Target, an ArnR1-like winged helix-turn-helix domain-containing protein from Euryarchaeota: MLNEIEIAVLISICHKTKMSKKVHIPKQYFLNRFKGRKRVYAEKALLSLIKKGYVIKHPTRGEMTYQLTDFGRKECMKFAGS
Starting design, an antibody Fv with VH and VL each numbered sequentially from its own first residue: VH: QVQLQESGPGLVKPSETLSLTCTVSGGSITISNLYWGWIRQPPGKGLEWIGSIDYRGTTYYNPSLKSRVTISVDTSKNQFSLKMNSMTAADTAVYYCARLYEIPNLRNPKKTTHIIAYWGQGTLVTVSS VL: QSALTQPPSVSGAPGQRVAISCTGSSAKPGTGYSVHWYQQLPRTAPKLLIYGSFFPPSGVPDRFSGSQSGTSASLVITGLQPEDEADYFCQSYESSQNATVFGTGTKVTVL

In silico complex, binder last:
């Protein structure tokens, strides 16, 4: 079960990828809205989402990117996202 | 995607029972960590939670209404329902069905919270003699 | 049981900042309740605006933000727009009673 900040980060990823499991994006695209102390919690939440199987890393030549798993996309569908 | 639609009578006589149904489309009603709720709003006034039912069929009611409220689920029709006995003029309101999402609190993870992200459009119920 | 307390109304001119408080009956400072906020435009269903005290869902303008301190939460609208004229409700969940609790509601008027 995901807590409030984990859900917020996951939904930010779902929004930026338009719910696609094939799109992978850099961290700043979905974490930039989390400022100050919230950003620290959001960074930890991203790691937890990966550990729990909602998000996977997708390395690129220049930077790490992140994409939804099927499990992550389905969790966004439980929360209003459209 | 997920849509909620209230159905039932718009007019109820005093002392009679209100019966409303919420039809859920675009998603299953039996998903864990989801709750299915009824909320009402008298004209020009605030929101009042009536009660909720979880995927197991366990019901939770506003204590001030509990004695006259029953919420049920019909999984075969993907619907949940509200019955409210002994209606009075004070029960005239817009009635909303809703989907609630349960998650642990970040700062107090032994406690949960409920978020209402999906609302039906609402149906006006008038109690008039 | 107890409604969360909100001011009945607030107003501001276009472009100004308004804030709406939401205060629970909880007596313990620092115990932090998650507070969610809903916007209700005239003759429409409420719409989720802020959840977890701080987080707007997708599609909510950046001028809406939430904060929380002690037993109080606030919704802040910066750069107030005419379309922001609506009723605003806070909401929490009392887990010991398994109960969803709404605030008393605040009408925002754009002057």
Everything said below about structure and binding is inferred by computation; none of it was observed in an experiment.

Flagging N105D, in CDR-H3 of VH: probably far looser than the running best, which at this point was the starting design. N105 had only grazed target E4, and with D105 the interface could no longer be modelled with confidence. The likely problem is charge, since the substitution set an acid beside the acidic E4. The starting design stayed the running best.

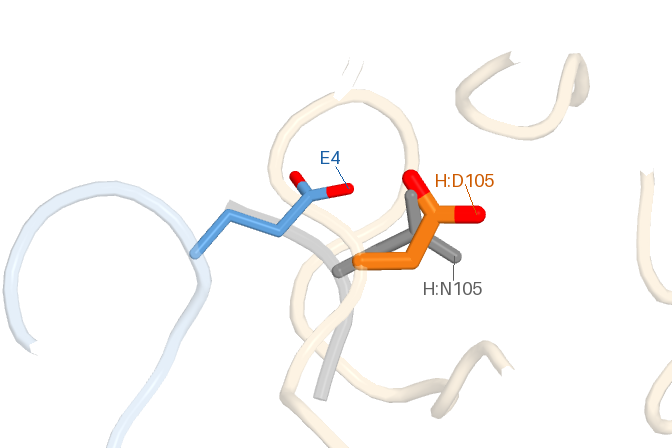
VH N105D laid onto the earlier design's pose, near target E4; the old side chain is gray, the new one orange and the target blue. Each close-up shows one of several predicted models, with close polar atoms joined by dashes; a bond that most other predictions lack is treated as absent in the text.

With E102W in CDR-H3 of VH and F55S in CDR-L2 of VL, the binder was predicted to hold the target far more loosely. VH E102 had made only slight contact with target M1, whereas VL F55 had packed against E4, I5, A8 and F34 of the target. No reliable interface was predicted for the pair. Losing a large aromatic from a mostly hydrophobic patch may well have hurt, but the two substitutions were not separated. The running best was unchanged.

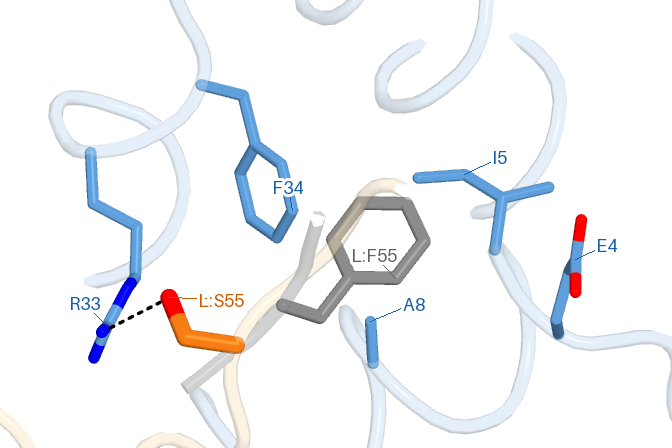
VL F55S, with target residues E4, I5, A8, R33 and F34.

Note on I103T in CDR-H3 of VH, with S34T in CDR-L1 and S58W in CDR-L2 of VL: predicted binding went up, and this design became the running best. VH I103 had packed on target E4; T103 instead hydrogen-bonded to the backbone of L2 and packed on I7. VL T34 kept the hydrogen bond to E4 and added packing on it. VL S58 had touched only H15, while W58 packed on S12, H15, K16 and R33 and hydrogen-bonded to H15. The backbone of VH S32 also gained a hydrogen bond to K78. The broad tryptophan added the most new contact, though the gain belongs to the three changes together.

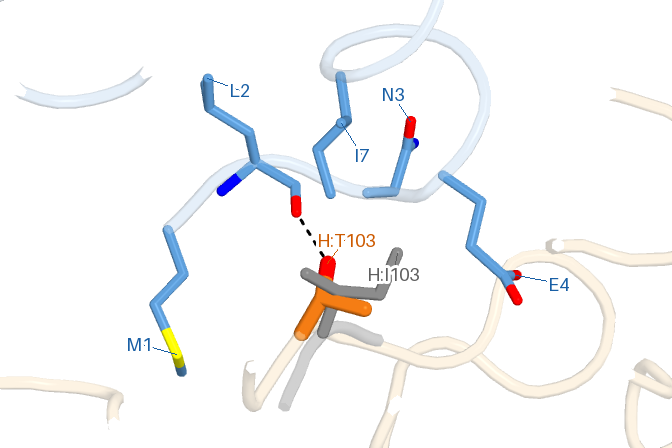
VH I103T, with target residues M1, L2, N3, E4 and I7.

Flagging T34S and W58S, both in VL: probably looser than the running best. These reversed two of the substitutions just carried forward. S34 kept its hydrogen bond to target E4 but lost the packing there, and S58 fell back to H15 alone, leaving S12, K16 and R33. The small serine probably could not cover the surface that tryptophan had covered, although this design did not test the two positions apart. T34 and W58 were kept.

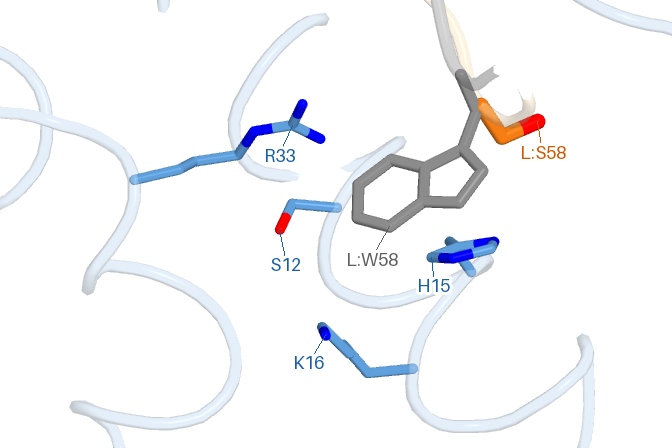
VL W58S, with target residues S12, H15, K16 and R33.

With T103H in VH, and T34K and the framework substitution Y51L in VL, the binder was predicted to bind the target more loosely. VH H103 packed on target E4 and I7 but lost the hydrogen bond to the L2 backbone. VL K34 hardly met E4, despite its opposite charge, and L51 held I7 and A8 but let go of F79. Elsewhere, VH Y118 lost its hydrogen bonds to the backbone of A80 and G81, and VH I31 left K78. New contacts from VH L34, R99 and P104 did not make up for this. Leucine's lack of an aromatic ring may explain the loss at F79, but no single substitution can be blamed. The running best stood.

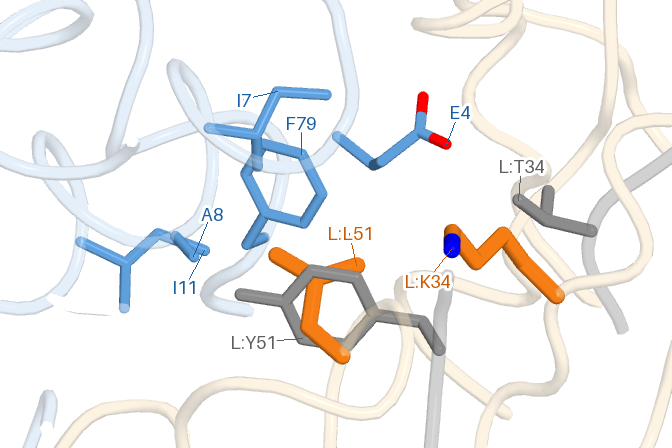
VL Y51L and T34K, with target residues E4, I7, A8, I11 and F79.

Note on A117N, late in CDR-H3 of VH: predicted binding went up, and N117 was carried forward. A117 had just brushed target F79. N117 hydrogen-bonded to the F79 backbone, and VH R99 gained a hydrogen bond to the same backbone. Since this was the only change, the gain can be credited to it, probably because asparagine offers a polar group that alanine lacks.

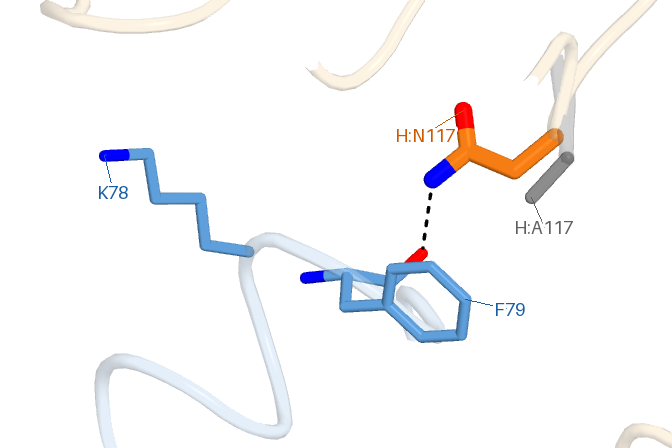
VH A117N, with target residues K78 and F79.

Flagging Y101W in CDR-H3 of VH, with F55L in CDR-L2 of VL: probably looser than the running best. VH Y101 had packed on target I7, K78 and F79 and hydrogen-bonded to E75; W101 kept only I7 and F79. VL L55 still packed on E4, I5, A8 and F34, just as F55 had. The hydrogen bonds from VH S32 to K78 and from VH R99 to the F79 backbone also went. Tryptophan's lack of a hydroxyl probably accounts for the lost bond to E75, but leucine's share in the result remains unknown. Neither change was kept.

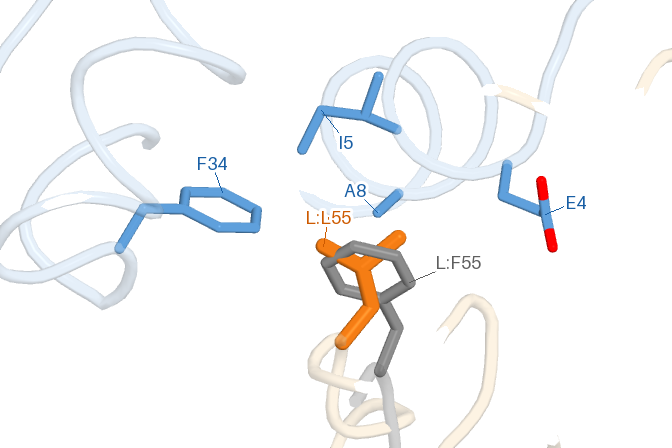
VL F55L, with target residues E4, I5, A8 and F34.

With G52R in CDR-L2 of VL, the binder was predicted to bind the target far more loosely. G52 sat close to target E4 with almost no contact, and the arginine variant gave no trustworthy interface. An arginine beside a glutamate might have been expected to help on charge, so the likelier trouble is bulk where glycine had none. G52 stayed.

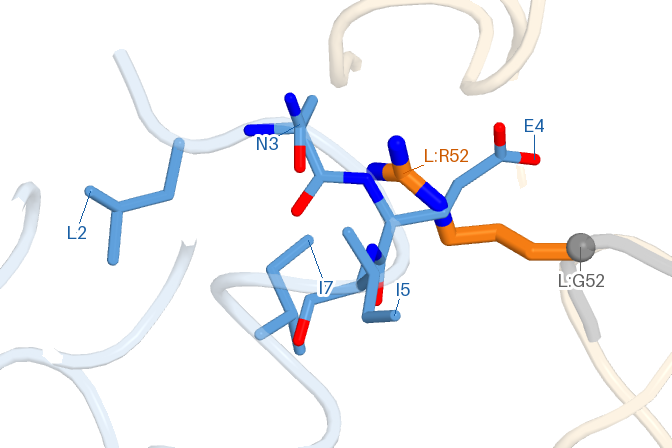
VL G52R laid onto the earlier design's pose, with target residues L2, N3, E4, I5 and I7.

Note on S32T in CDR-H1 and T103A in CDR-H3, both in VH: predicted binding stayed put. T32 kept the backbone hydrogen bond to target K78. A103 gave up the hydrogen bond to the L2 backbone and the packing on I7, keeping only faint contact with both, while VH E102 began to pack on M1. The T103 contacts were perhaps worth little, or were offset by the others. The running best did not change.

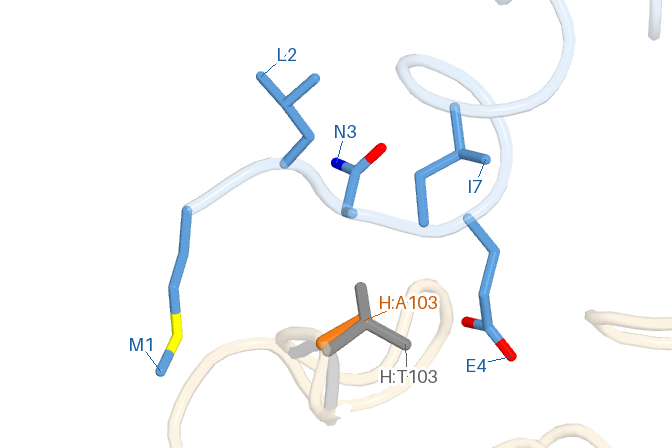
VH T103A, with target residues M1, L2, N3, E4 and I7.

Flagging F54Y, in CDR-L2 of VL: probably indistinguishable from the running best. F54 packed on target K38, and so did Y54. The added hydroxyl found no partner, which fits the flat result. F54 was retained.

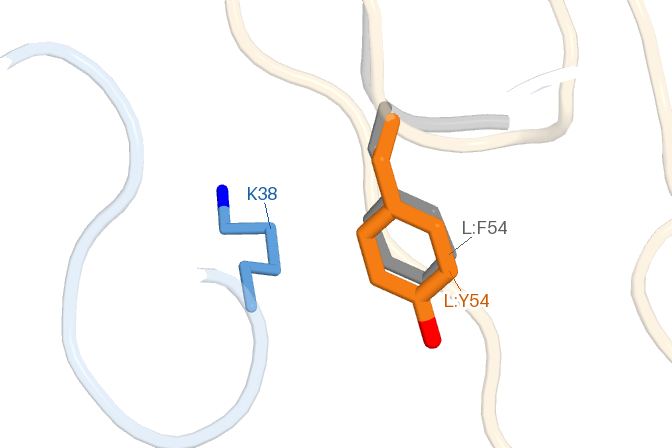
VL F54Y, with target residue K38.

With P104K in CDR-H3 of VH, the binder was predicted to bind the target more tightly, and K104 joined the running best. P104 had packed on target M1 and N3. K104 kept both and added a backbone-to-backbone hydrogen bond with L2. Around it, VH E102 came to pack on M1, and T103 exchanged its contacts with L2 and I7 for packing on N3. A flexible lysine in place of a rigid proline may have let the loop settle better along this stretch.

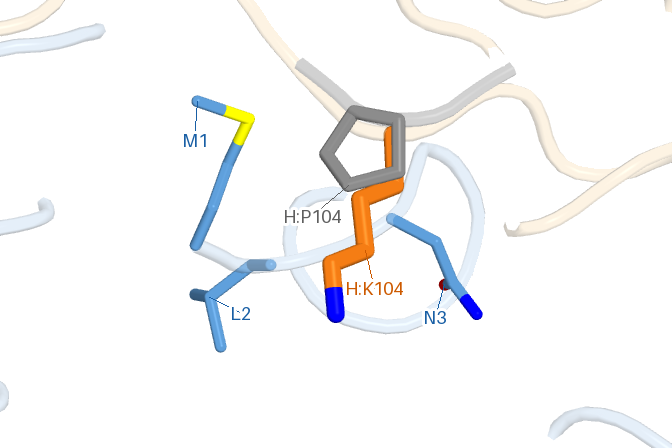
VH P104K, with target residues M1, L2 and N3.

Note on T103A in CDR-H3 of VH, with P57H in CDR-L2 of VL: predicted binding went up, and both were carried forward. VH A103 dropped the packing on target N3 and only skimmed M1, L2 and I7. VL P57 had made no lasting contact, but H57 packed on F79, and neighboring W58 extended to I11, C14 and M19. Against that, VH R99 lost its hydrogen bond to the F79 backbone, and VH Y118 lost packing on A80 and G81. The new contacts point to histidine, perhaps through its aromatic ring meeting F79, but it was not tested alone.

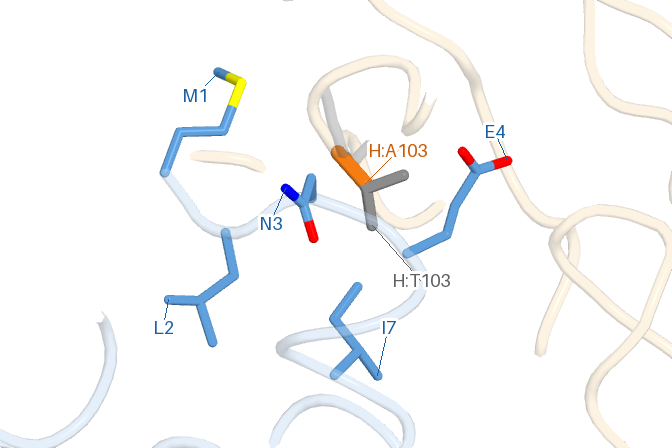
VH T103A, with target residues M1, L2, N3, E4 and I7.

Flagging I115N, in CDR-H3 of VH: probably looser than the running best. Both I115 and N115 packed on target F79. Hydrogen bonds appeared from VH N33 to E75 and from VH N117 to the K78 backbone, but VH L34 left K78, VH L106 stopped packing on E4, and VL T34 lost its hydrogen bond to E4. A polar side chain is probably a poorer match for phenylalanine than isoleucine is. I115 was kept.

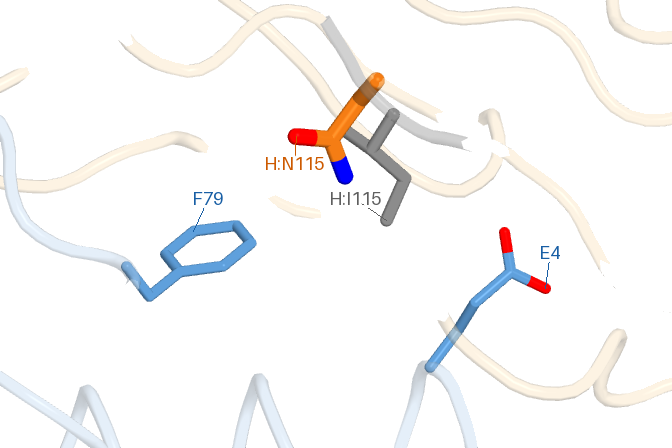
VH I115N, with target residues E4 and F79.

With T113S in CDR-H3 of VH and Y51R in the VL framework, the binder was predicted to bind the target more loosely. VH S113 replaced packing on target E4 with a hydrogen bond to it. VL R51 stayed on F79 but lost I7 and A8, and VH I115 lost its packing on F79. A charged arginine probably suits the hydrophobic I7 and A8 less well than tyrosine, though the serine may have contributed. The running best held.

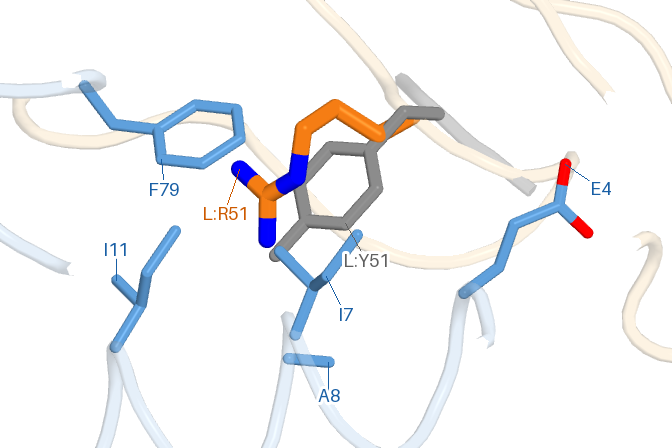
VL Y51R, with target residues E4, I7, A8, I11 and F79.

Note on T34S, in CDR-L1 of VL: predicted binding stayed put. S34 kept the hydrogen bond to target E4 and lost the packing, and VH L106 also stopped packing on E4. The shared hydroxyl is probably what matters most here. T34 remained.

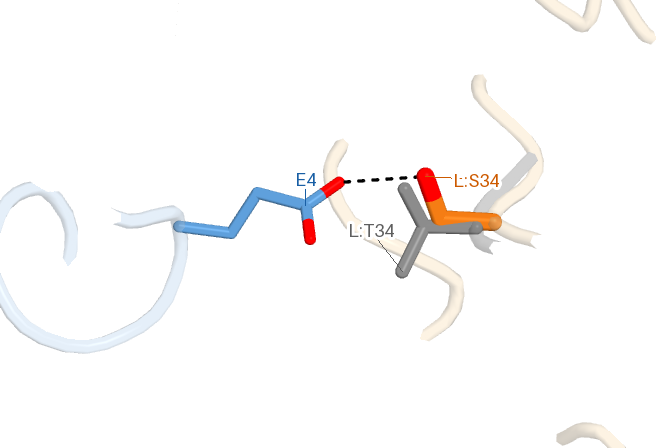
VL T34S, with target residue E4.

Flagging I31T and S32T in CDR-H1 and D54Y in CDR-H2, all in VH: probably indistinguishable from the running best. T31 packed on target K78 as I31 had, T32 gained a backbone hydrogen bond to K78, and neither D54 nor Y54 made steady contact. The extra bond brought no visible benefit, and the contacts do not say why. None of the three was carried forward.

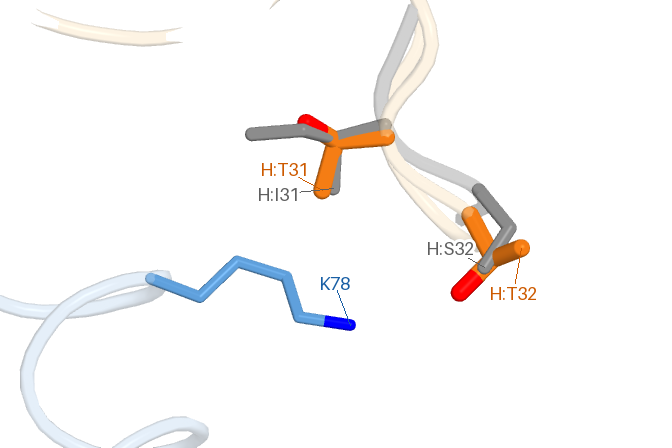
VH I31T and S32T, with target residue K78.

With R107L in CDR-H3 of VH and N98K in CDR-L3 of VL, the binder was predicted to bind the target as before. None of the old or new side chains made steady contact with the target, which fits the result; VH Y101 did gain packing on E75. The running best was unchanged.

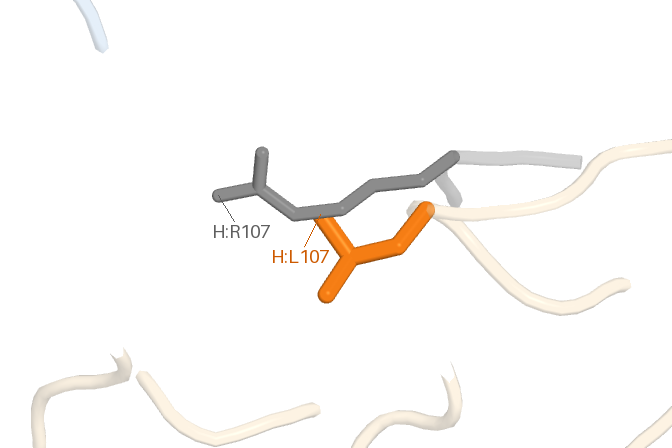
VH R107L, with no target residue close enough to be drawn.

Note on T30S, in CDR-H1 of VH: predicted binding stayed put. Neither T30 nor S30 touched the target steadily, so little change would be expected, although VL H57 gained packing on A80. T30 was kept.

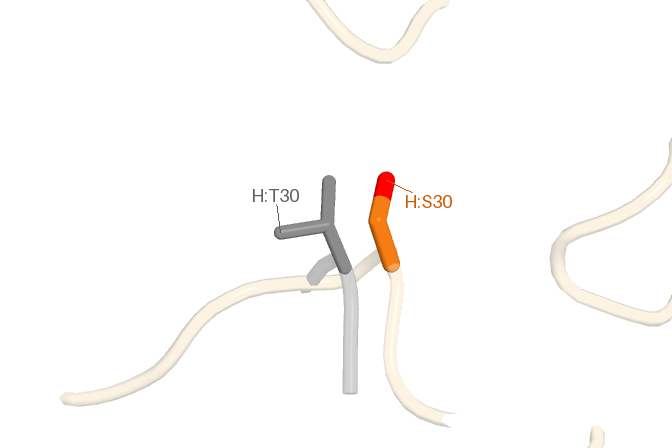
VH T30S, with no target residue close enough to be drawn.

The overall best was therefore the design with I103A, P104K and A117N in VH and S34T, P57H and S58W in VL, predicted to bind far more tightly than the start: VH: QVQLQESGPGLVKPSETLSLTCTVSGGSITISNLYWGWIRQPPGKGLEWIGSIDYRGTTYYNPSLKSRVTISVDTSKNQFSLKMNSMTAADTAVYYCARLYEAKNLRNPKKTTHIINYWGQGTLVTVSS VL: QSALTQPPSVSGAPGQRVAISCTGSSAKPGTGYTVHWYQQLPRTAPKLLIYGSFFPHWGVPDRFSGSQSGTSASLVITGLQPEDEADYFCQSYESSQNATVFGTGTKVTVL

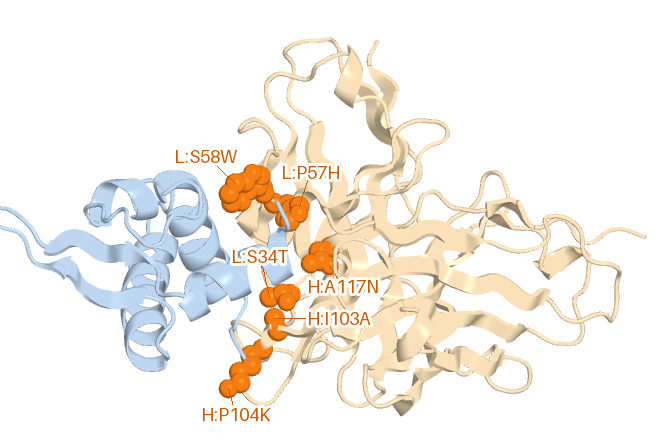
The whole final complex, target pale blue and binder pale orange, with side chains that differ from the start as orange spheres.

For this target, the predictions favor a binder that covers a hydrophobic surface while meeting the polar groups at its edges. In VL, an aromatic at 51 suits I7, A8 and F79; leucine and arginine there both came with losses, though never alone. F55 fills the patch around I5, A8 and F34, and a broad tryptophan at 58 reaches from H15 toward I11, C14 and M19. H57 is a promising partner for F79. Position 34 wants a small hydroxyl side chain facing E4, with serine and threonine nearly interchangeable.

In VH, Y101 joins the hydrophobic surface to E75, I115 should stay hydrophobic against F79, and N117 reaches the F79 backbone. K104 serves the M1 to E4 stretch, while position 103 tolerates alanine. The clearest things to avoid are an acid at VH 105, near E4, and bulk at VL G52. More tentatively, since other changes came with them, avoid shrinking VL F55 to serine or replacing VH Y101 with tryptophan. Substitutions at positions that do not touch the target, such as VH 30, offered little.